Scientist: The target is an antitoxin SocA-like Panacea domain-containing protein from Bacteroidales: MLMNVMIVEIILFFCKKIKEGGNMNSIQKYRGLAIADYFVKKCIEQNIPVTNMSILKMIYFAHGFSYALRHKPLIKDPFLAWPWGPVEKHTYDCFKKYAANPITSISGETNDELIKIEKDKELCIFLDKFIPLAKASPFVLSDKSHVSGGPWDVTPAFKEIDEKIIQVYFSAKYGNE

The starting minibinder has 76 residues: MLPETFKEHVKQGEEYLKAMKKRNRERLEKATKENGNIPKEERKKYLEETSKSWDEGFEEFVKWLRESFGVDEDDL

Modelled complex:
Amino acid sequence: MLMNVMIVEIILFFCKKIKEGGNMNSIQKYRGLAIADYFVKKCIEQNIPVTNMSILKMIYFAHGFSYALRHKPLIKDPFLAWPWGPVEKHTYDCFKKYAANPITSISGETNDELIKIEKDKELCIFLDKFIPLAKASPFVLSDKSHVSGGPWDVTPAFKEIDEKIIQVYFSAKYGNE
Amino acid sequence: MLPETFKEHVKQGEEYLKAMKKRNRERLEKATKENGNIPKEERKKYLEETSKSWDEGFEEFVKWLRESFGVDEDDL
Repeated sequence: MLMNVMIVEIILFFCKKIKEGGNMNSIQKYRGLAIADYFVKKCIEQNIPVTNMSILKMIYFAHGFSYALRHKPLIKDPFLAWPWGPVEKHTYDCFKKYAANPITSISGETNDELIKIEKDKELCIFLDKFIPLAKASPFVLSDKSHVSGGPWDVTPAFKEIDEKIIQVYFSAKYGNE
Repeated sequence: MLPETFKEHVKQGEEYLKAMKKRNRERLEKATKENGNIPKEERKKYLEETSKSWDEGFEEFVKWLRESFGVDEDDL
């Protein structure tokens, strides 16, 4: 629990350096799998073992903090309230073959989007702040995605988590407004 | 932890469904005590509607699992 709090605080510290007031007319969203591939690639390059459970939480938190700190959504695919927390189905399907083992390669299905992500230096700076989450216990990350009154908790079992609920929750809890 | 097999996924989904239904009944009981007696017919209707909605969600979850794992309906 204490380690979990420190991880969130580290993310907030580095994310406070992100410029506010971006252009809301130019909203670029990505497949959840493309953001997952970015994280997998970075973790492999840094020799950080990352699992399917960790990737699912990493993309969820990146999406939520994007609302809070970048004032726009990141991922265009829905997250579902599944038994293990918020799940983006395509990312889950792609990496479920690894079970609990470290993921050893990117999907290969999002290469054009991955190139766009890598060219967006401000986005990369933002996303890189979540890479340390790969080192956190999956159970610790699950506790944070399952917080009482949070988006997963208030969503009926198995249903899509309403994007407005994600936006409001993260913006209210972690935003500057 | 994430399960490996289709049957493990279904089992964990069933456990989740049961836990959510139990939590829902407990939350309704607590709300009834804190806010006075909610009429019995309203409590019954609420539990029936939420249970139906969650059963439908579970059926959708299992359907996706069958497609994802390539499992036939007859495998259960």

Where does it sit?

Colleague: Its two helices cover the target's loop residues A81 to W84 and T155 to K159, along with helical residues including Y92, D93, K96, W152 and D153. The site is rich in aromatic rings, with charged groups alongside. All structures and binding effects here are model predictions, not experimental findings.

Scientist: What happens with Y to F at binder position 16, in helix 1?

Colleague: It ranks about the same, so tyrosine stays. Phenylalanine loses the hydrogen bond to the backbone of target A81, and its packing there, but still lies against W82, P83, W152, A157 and F158. The hydroxyl appears dispensable.

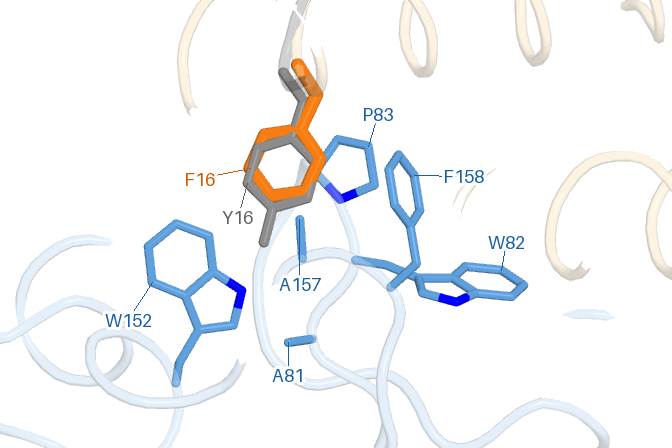
Y to F at position 16 beside target A81, W82, P83, W152, A157 and F158, with the old side chain gray, the new orange and the target blue. These views use one predicted model apiece and draw its polar contacts as dashes; the text counts only contacts that most of the models share.

Scientist: And M to V at position 1 with F to V at 61?

Colleague: That variant ranks far worse, with no reliable placement on the target. The terminal methionine touches target F139, while F61 in helix 2 nestles against W82, P83, W84 and F158. Valine may be too small for that space, though the swaps aren't separated.

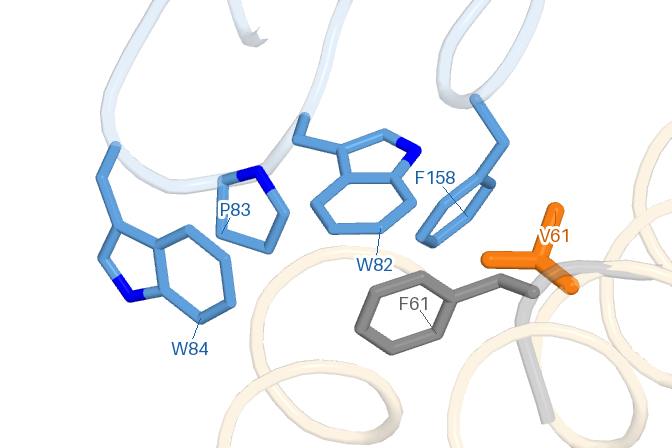
F to V at position 61, overlaid on the earlier pose, near target W82, P83, W84 and F158.

Scientist: What about M to F at 1, R to N at 23 and F to P at 61?

Colleague: Predicted binding is far worse, and the pose is uncertain. Asparagine cannot keep R23's salt bridge to target D153, and proline both removes the ring at 61 and tends to disrupt helices. Any of the swaps could contribute.

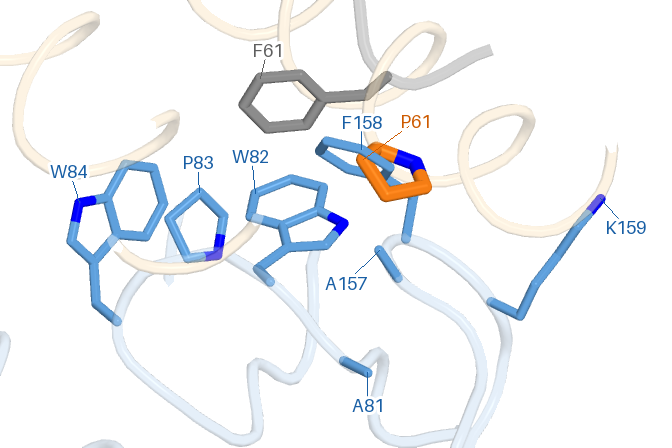
F to P at position 61, overlaid on the earlier pose, near target W82, P83, W84 and F158.

Scientist: How about I to V at 38, W to F at 64 and S to Y at 68?

Colleague: Together they rank far worse, without a dependable pose. Binder loop residue I38 has no steady target contact. In helix 2, W64 spans target W82, K89, Y92 and D93, and S68 hydrogen-bonds to D93 and K96. A smaller ring at 64 or a bulky one at 68 may spoil that fit.

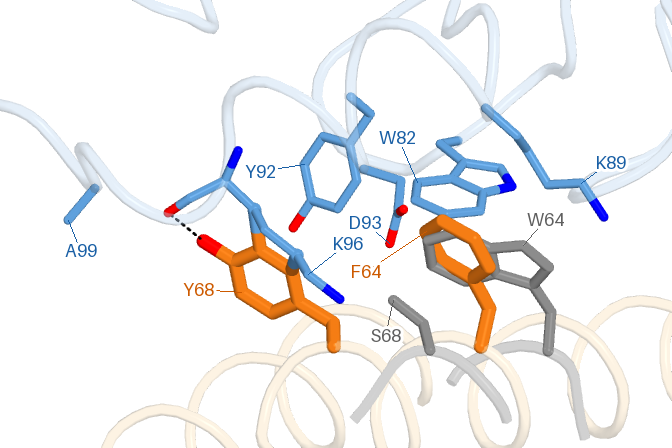
W to F at position 64 and S to Y at 68, near target W82, K89, Y92, D93 and K96.

Scientist: What do M to R at 20 and S to R at 68 do?

Colleague: The pair is predicted to bind better and becomes the working design. In helix 1, M20 only grazes target A157, whereas arginine rests against it and hydrogen-bonds to the backbone of D153 and T155. Binder R23 loses its own bond to D153's backbone. R68 trades serine's hydrogen bonds for packing and a salt bridge with target D93, despite the like-charged K96 nearby. Both arginines plausibly help by reaching oxygen acceptors.

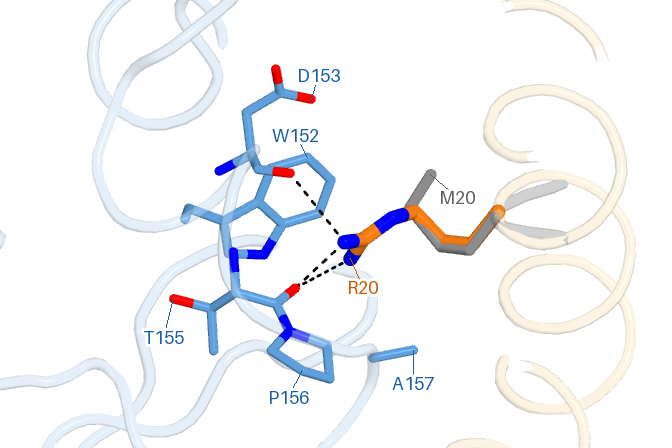
M to R at position 20, with the old binder overlaid on the new pose, near target D153, T155 and A157.

Scientist: What about Y to A at 16?

Colleague: It ranks far worse, and no trustworthy pose emerges. Alanine removes the ring that sits between the target's W82 and F158 loops. Since phenylalanine is tolerated, that packing seems to be what counts.

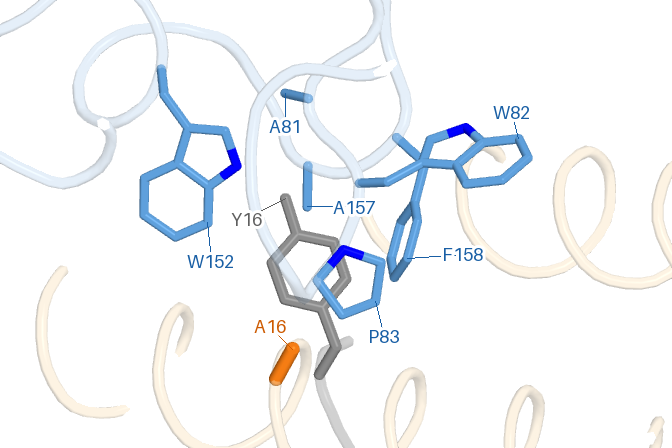
Y to A at position 16, near target A81, W82, P83, W152, A157 and F158.

Scientist: And A to M at 19?

Colleague: This ranks better and joins the working design. Alanine, in helix 1, has no lasting target contact, while methionine just brushes target W152. Binder M1 also picks up target A100. A longer nonpolar chain may suit the tryptophan, but such light contact explains little.

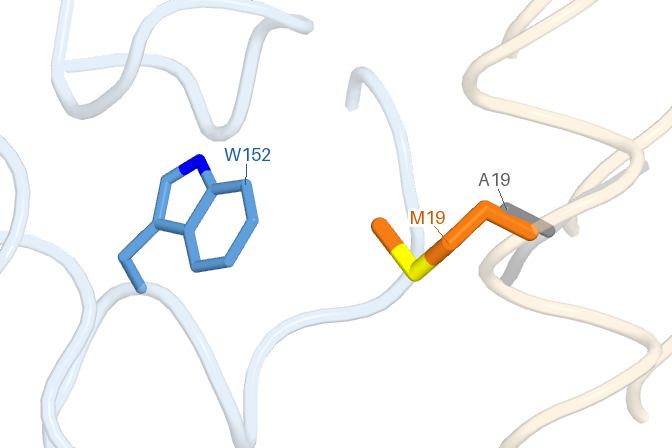
A to M at position 19, beside target W152.

Scientist: What comes of P to I at 3, S to N at 51 and F to Y at 58?

Colleague: Predicted binding is better, and all three carry forward. Position 3 loses its contact with target W84, position 51 stays off the interface, and 58 in helix 2 meets F158 with either ring. Elsewhere, binder Q12 gains packing on W84 and L65 on W82, L2 shifts from N52 and M53 to K97, and M1 leaves A100. The binder may settle differently, but no single swap can take the credit.

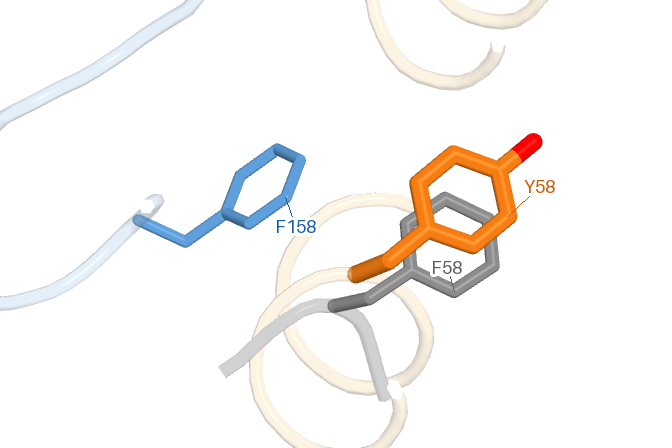
F to Y at position 58, beside target F158.

Scientist: How do R to W at 20, G to L at 57 and Y to I at 58 fare?

Colleague: They rank far worse, with no convincing placement. Tryptophan is unlikely to reproduce R20's backbone bonds. Leucine adds bulk where glycine skims target F158 and K159, and isoleucine removes a ring beside F158. Their effects can't be untangled.

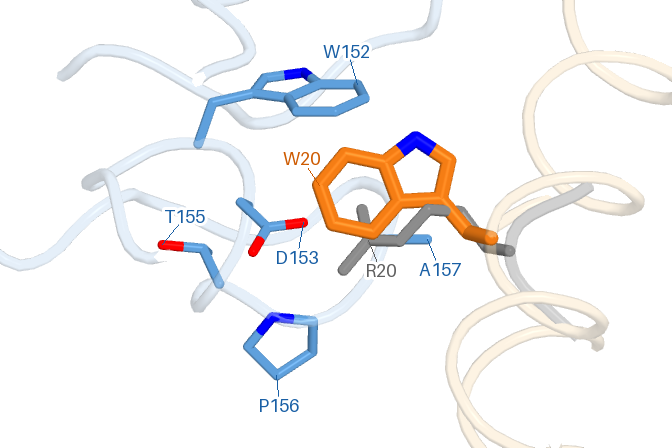
R to W at position 20, overlaid on the earlier pose, near target D153, T155 and A157.

Scientist: And G to W at 57 alone?

Colleague: The variant is predicted to bind far worse, and its pose is unresolved. Glycine probably lets helix 2 lie close to target F158 and K159, leaving no room for a large side chain.

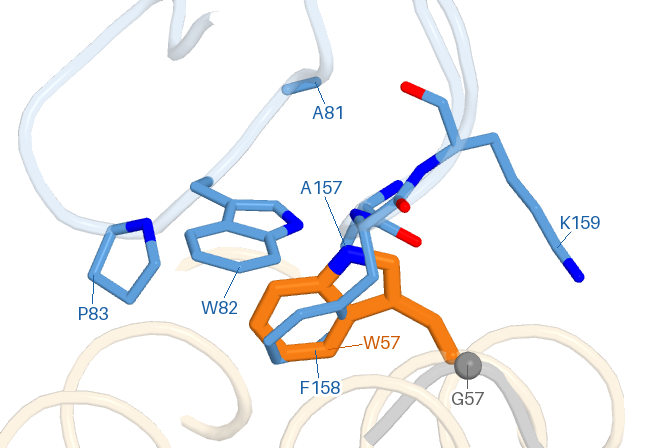
G to W at position 57, overlaid on the earlier pose, near target F158 and K159.

Scientist: What about Q to A at 12 with L to A at 17?

Colleague: That ranks worse. In helix 1, A12 touches target P83 and W84 but loses glutamine's hydrogen bond to W84. A17 still meets F158, with less surface than leucine offers. Either loss could account for the drop.

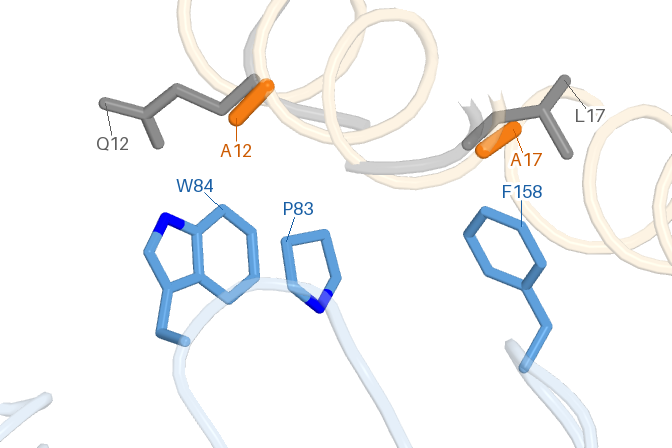
Q to A at position 12 and L to A at 17, near target P83, W84 and F158.

Scientist: And R to F at 23 with L to A at 65?

Colleague: The ranking is far worse, with no credible pose. Phenylalanine cannot form R23's salt bridge with target D153, and alanine trims away the helix 2 leucine lying against W82 and Y92. Lost charge, lost packing or both may be responsible.

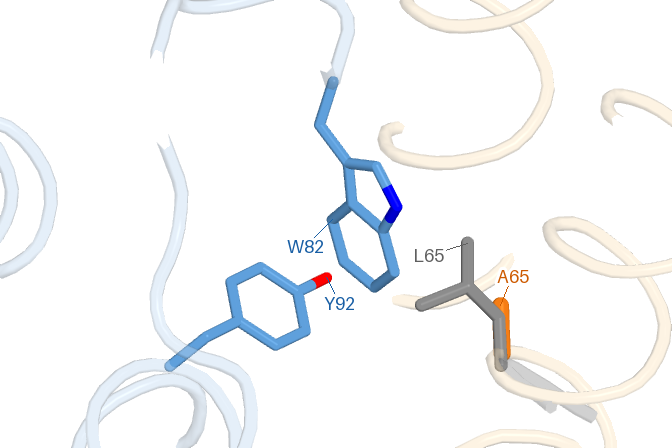
L to A at position 65, overlaid on the earlier pose, near target W82 and Y92.

Scientist: How about Q to N at 12, Y to M at 58 and L to F at 65?

Colleague: This combination is predicted to bind far worse and cannot be placed reliably. Asparagine may fall short of target W84, methionine lacks a ring to set against F158, and phenylalanine may crowd W82 and Y92. None is tested alone.

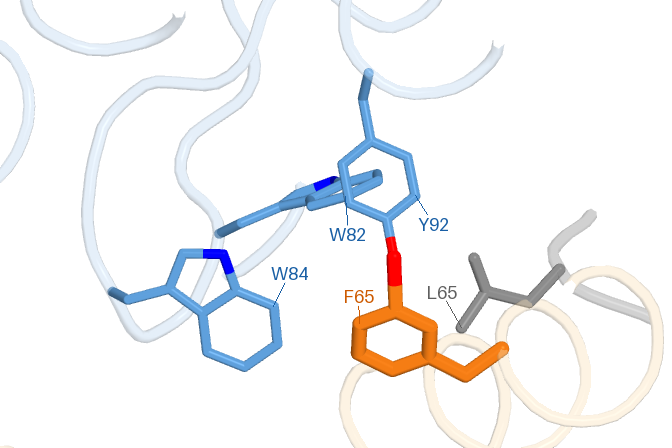
L to F at position 65, near target W82, W84 and Y92.

Scientist: What do R to H at 20 and F to Y at 69 give?

Colleague: A variant that ranks far worse. Histidine keeps contact with target A157 but loses the backbone bonds to D153 and T155. Binder R27's salt bridge to D153 and W54's contact with P156 also disappear. At the end of helix 2, Y69 still lies against target Y92 and K96 and adds a hydrogen bond to Y92, which doesn't rescue the pair.

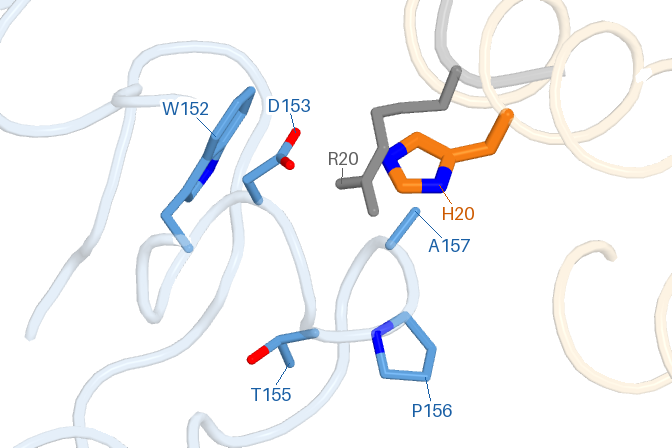
R to H at position 20, near target D153, T155, P156 and A157.

Scientist: And R to A at 20 by itself?

Colleague: It is predicted to bind worse. Alanine only grazes target A157, the backbone bonds vanish, and binder R27 and W54 again lose D153 and P156. This suggests that arginine also steadies neighboring contacts.

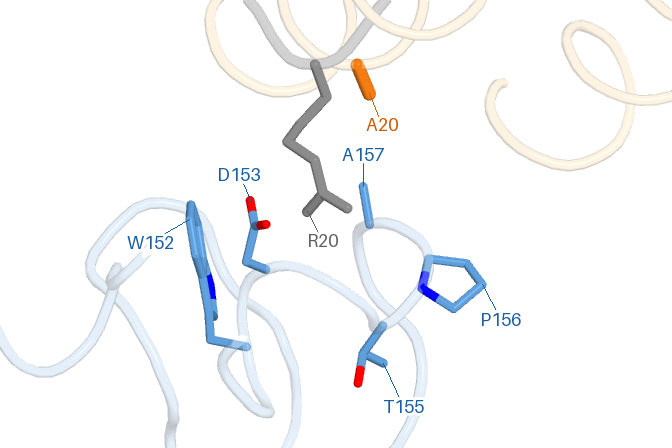
R to A at position 20, near target D153, T155, P156 and A157.

Scientist: What about G to Y at 13, Y to G at 16 and G to W at 57?

Colleague: It ranks far worse, with no settled pose. Tyrosine adds bulk where G13, in helix 1, skims target P83 and F158. Position 16 loses its ring, and tryptophan at 57 already ranks far worse alone, so the effect at 13 is unknown.

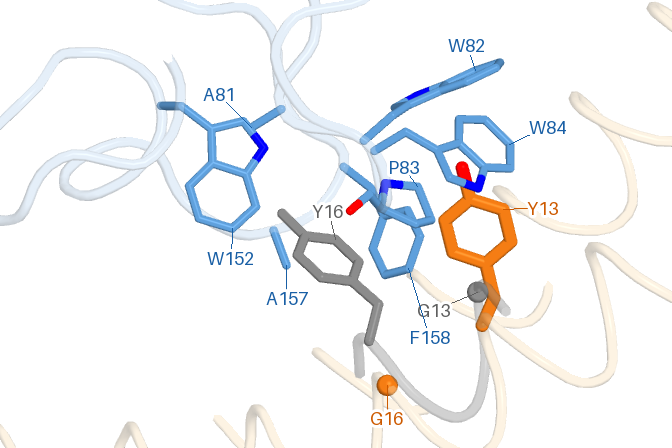
Y to G at position 16 and G to Y at 13, overlaid on the earlier pose, near target W82, P83 and F158.

Scientist: Which design comes out best overall?

Colleague: The working design with I3, M19, R20, N51, Y58 and R68. It ranks far better than the start, with a confidently predicted interface: MLIETFKEHVKQGEEYLKMRKKRNRERLEKATKENGNIPKEERKKYLEETNKSWDEGYEEFVKWLRERFGVDEDDL

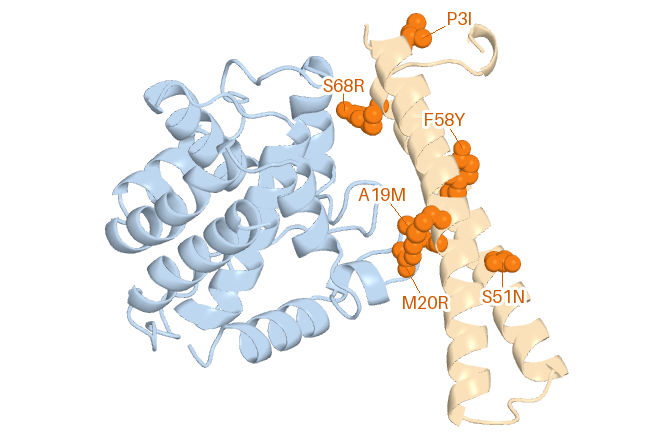
The final complex, with the target pale blue, the binder pale orange and side chains that differ from the start as orange spheres.

Scientist: So what does this target want from a binder?

Colleague: The predictions favor an aromatic ring at binder position 16, tyrosine or phenylalanine, between the target's loops. They favor arginine at 20 to reach the backbone of target D153 and T155, methionine over alanine at 19, and glycine over tryptophan at 57.

With less direct evidence, they favor keeping binder F61, W64 and L65 around target W82, and L17 and a ring at 58 against F158. The same goes for binder Q12 hydrogen-bonding to W84, R23 and R27 pairing with D153, and R68 pairing with D93. They argue against stripping the ring from 16, shortening the arginine at 20 or adding bulk at 57.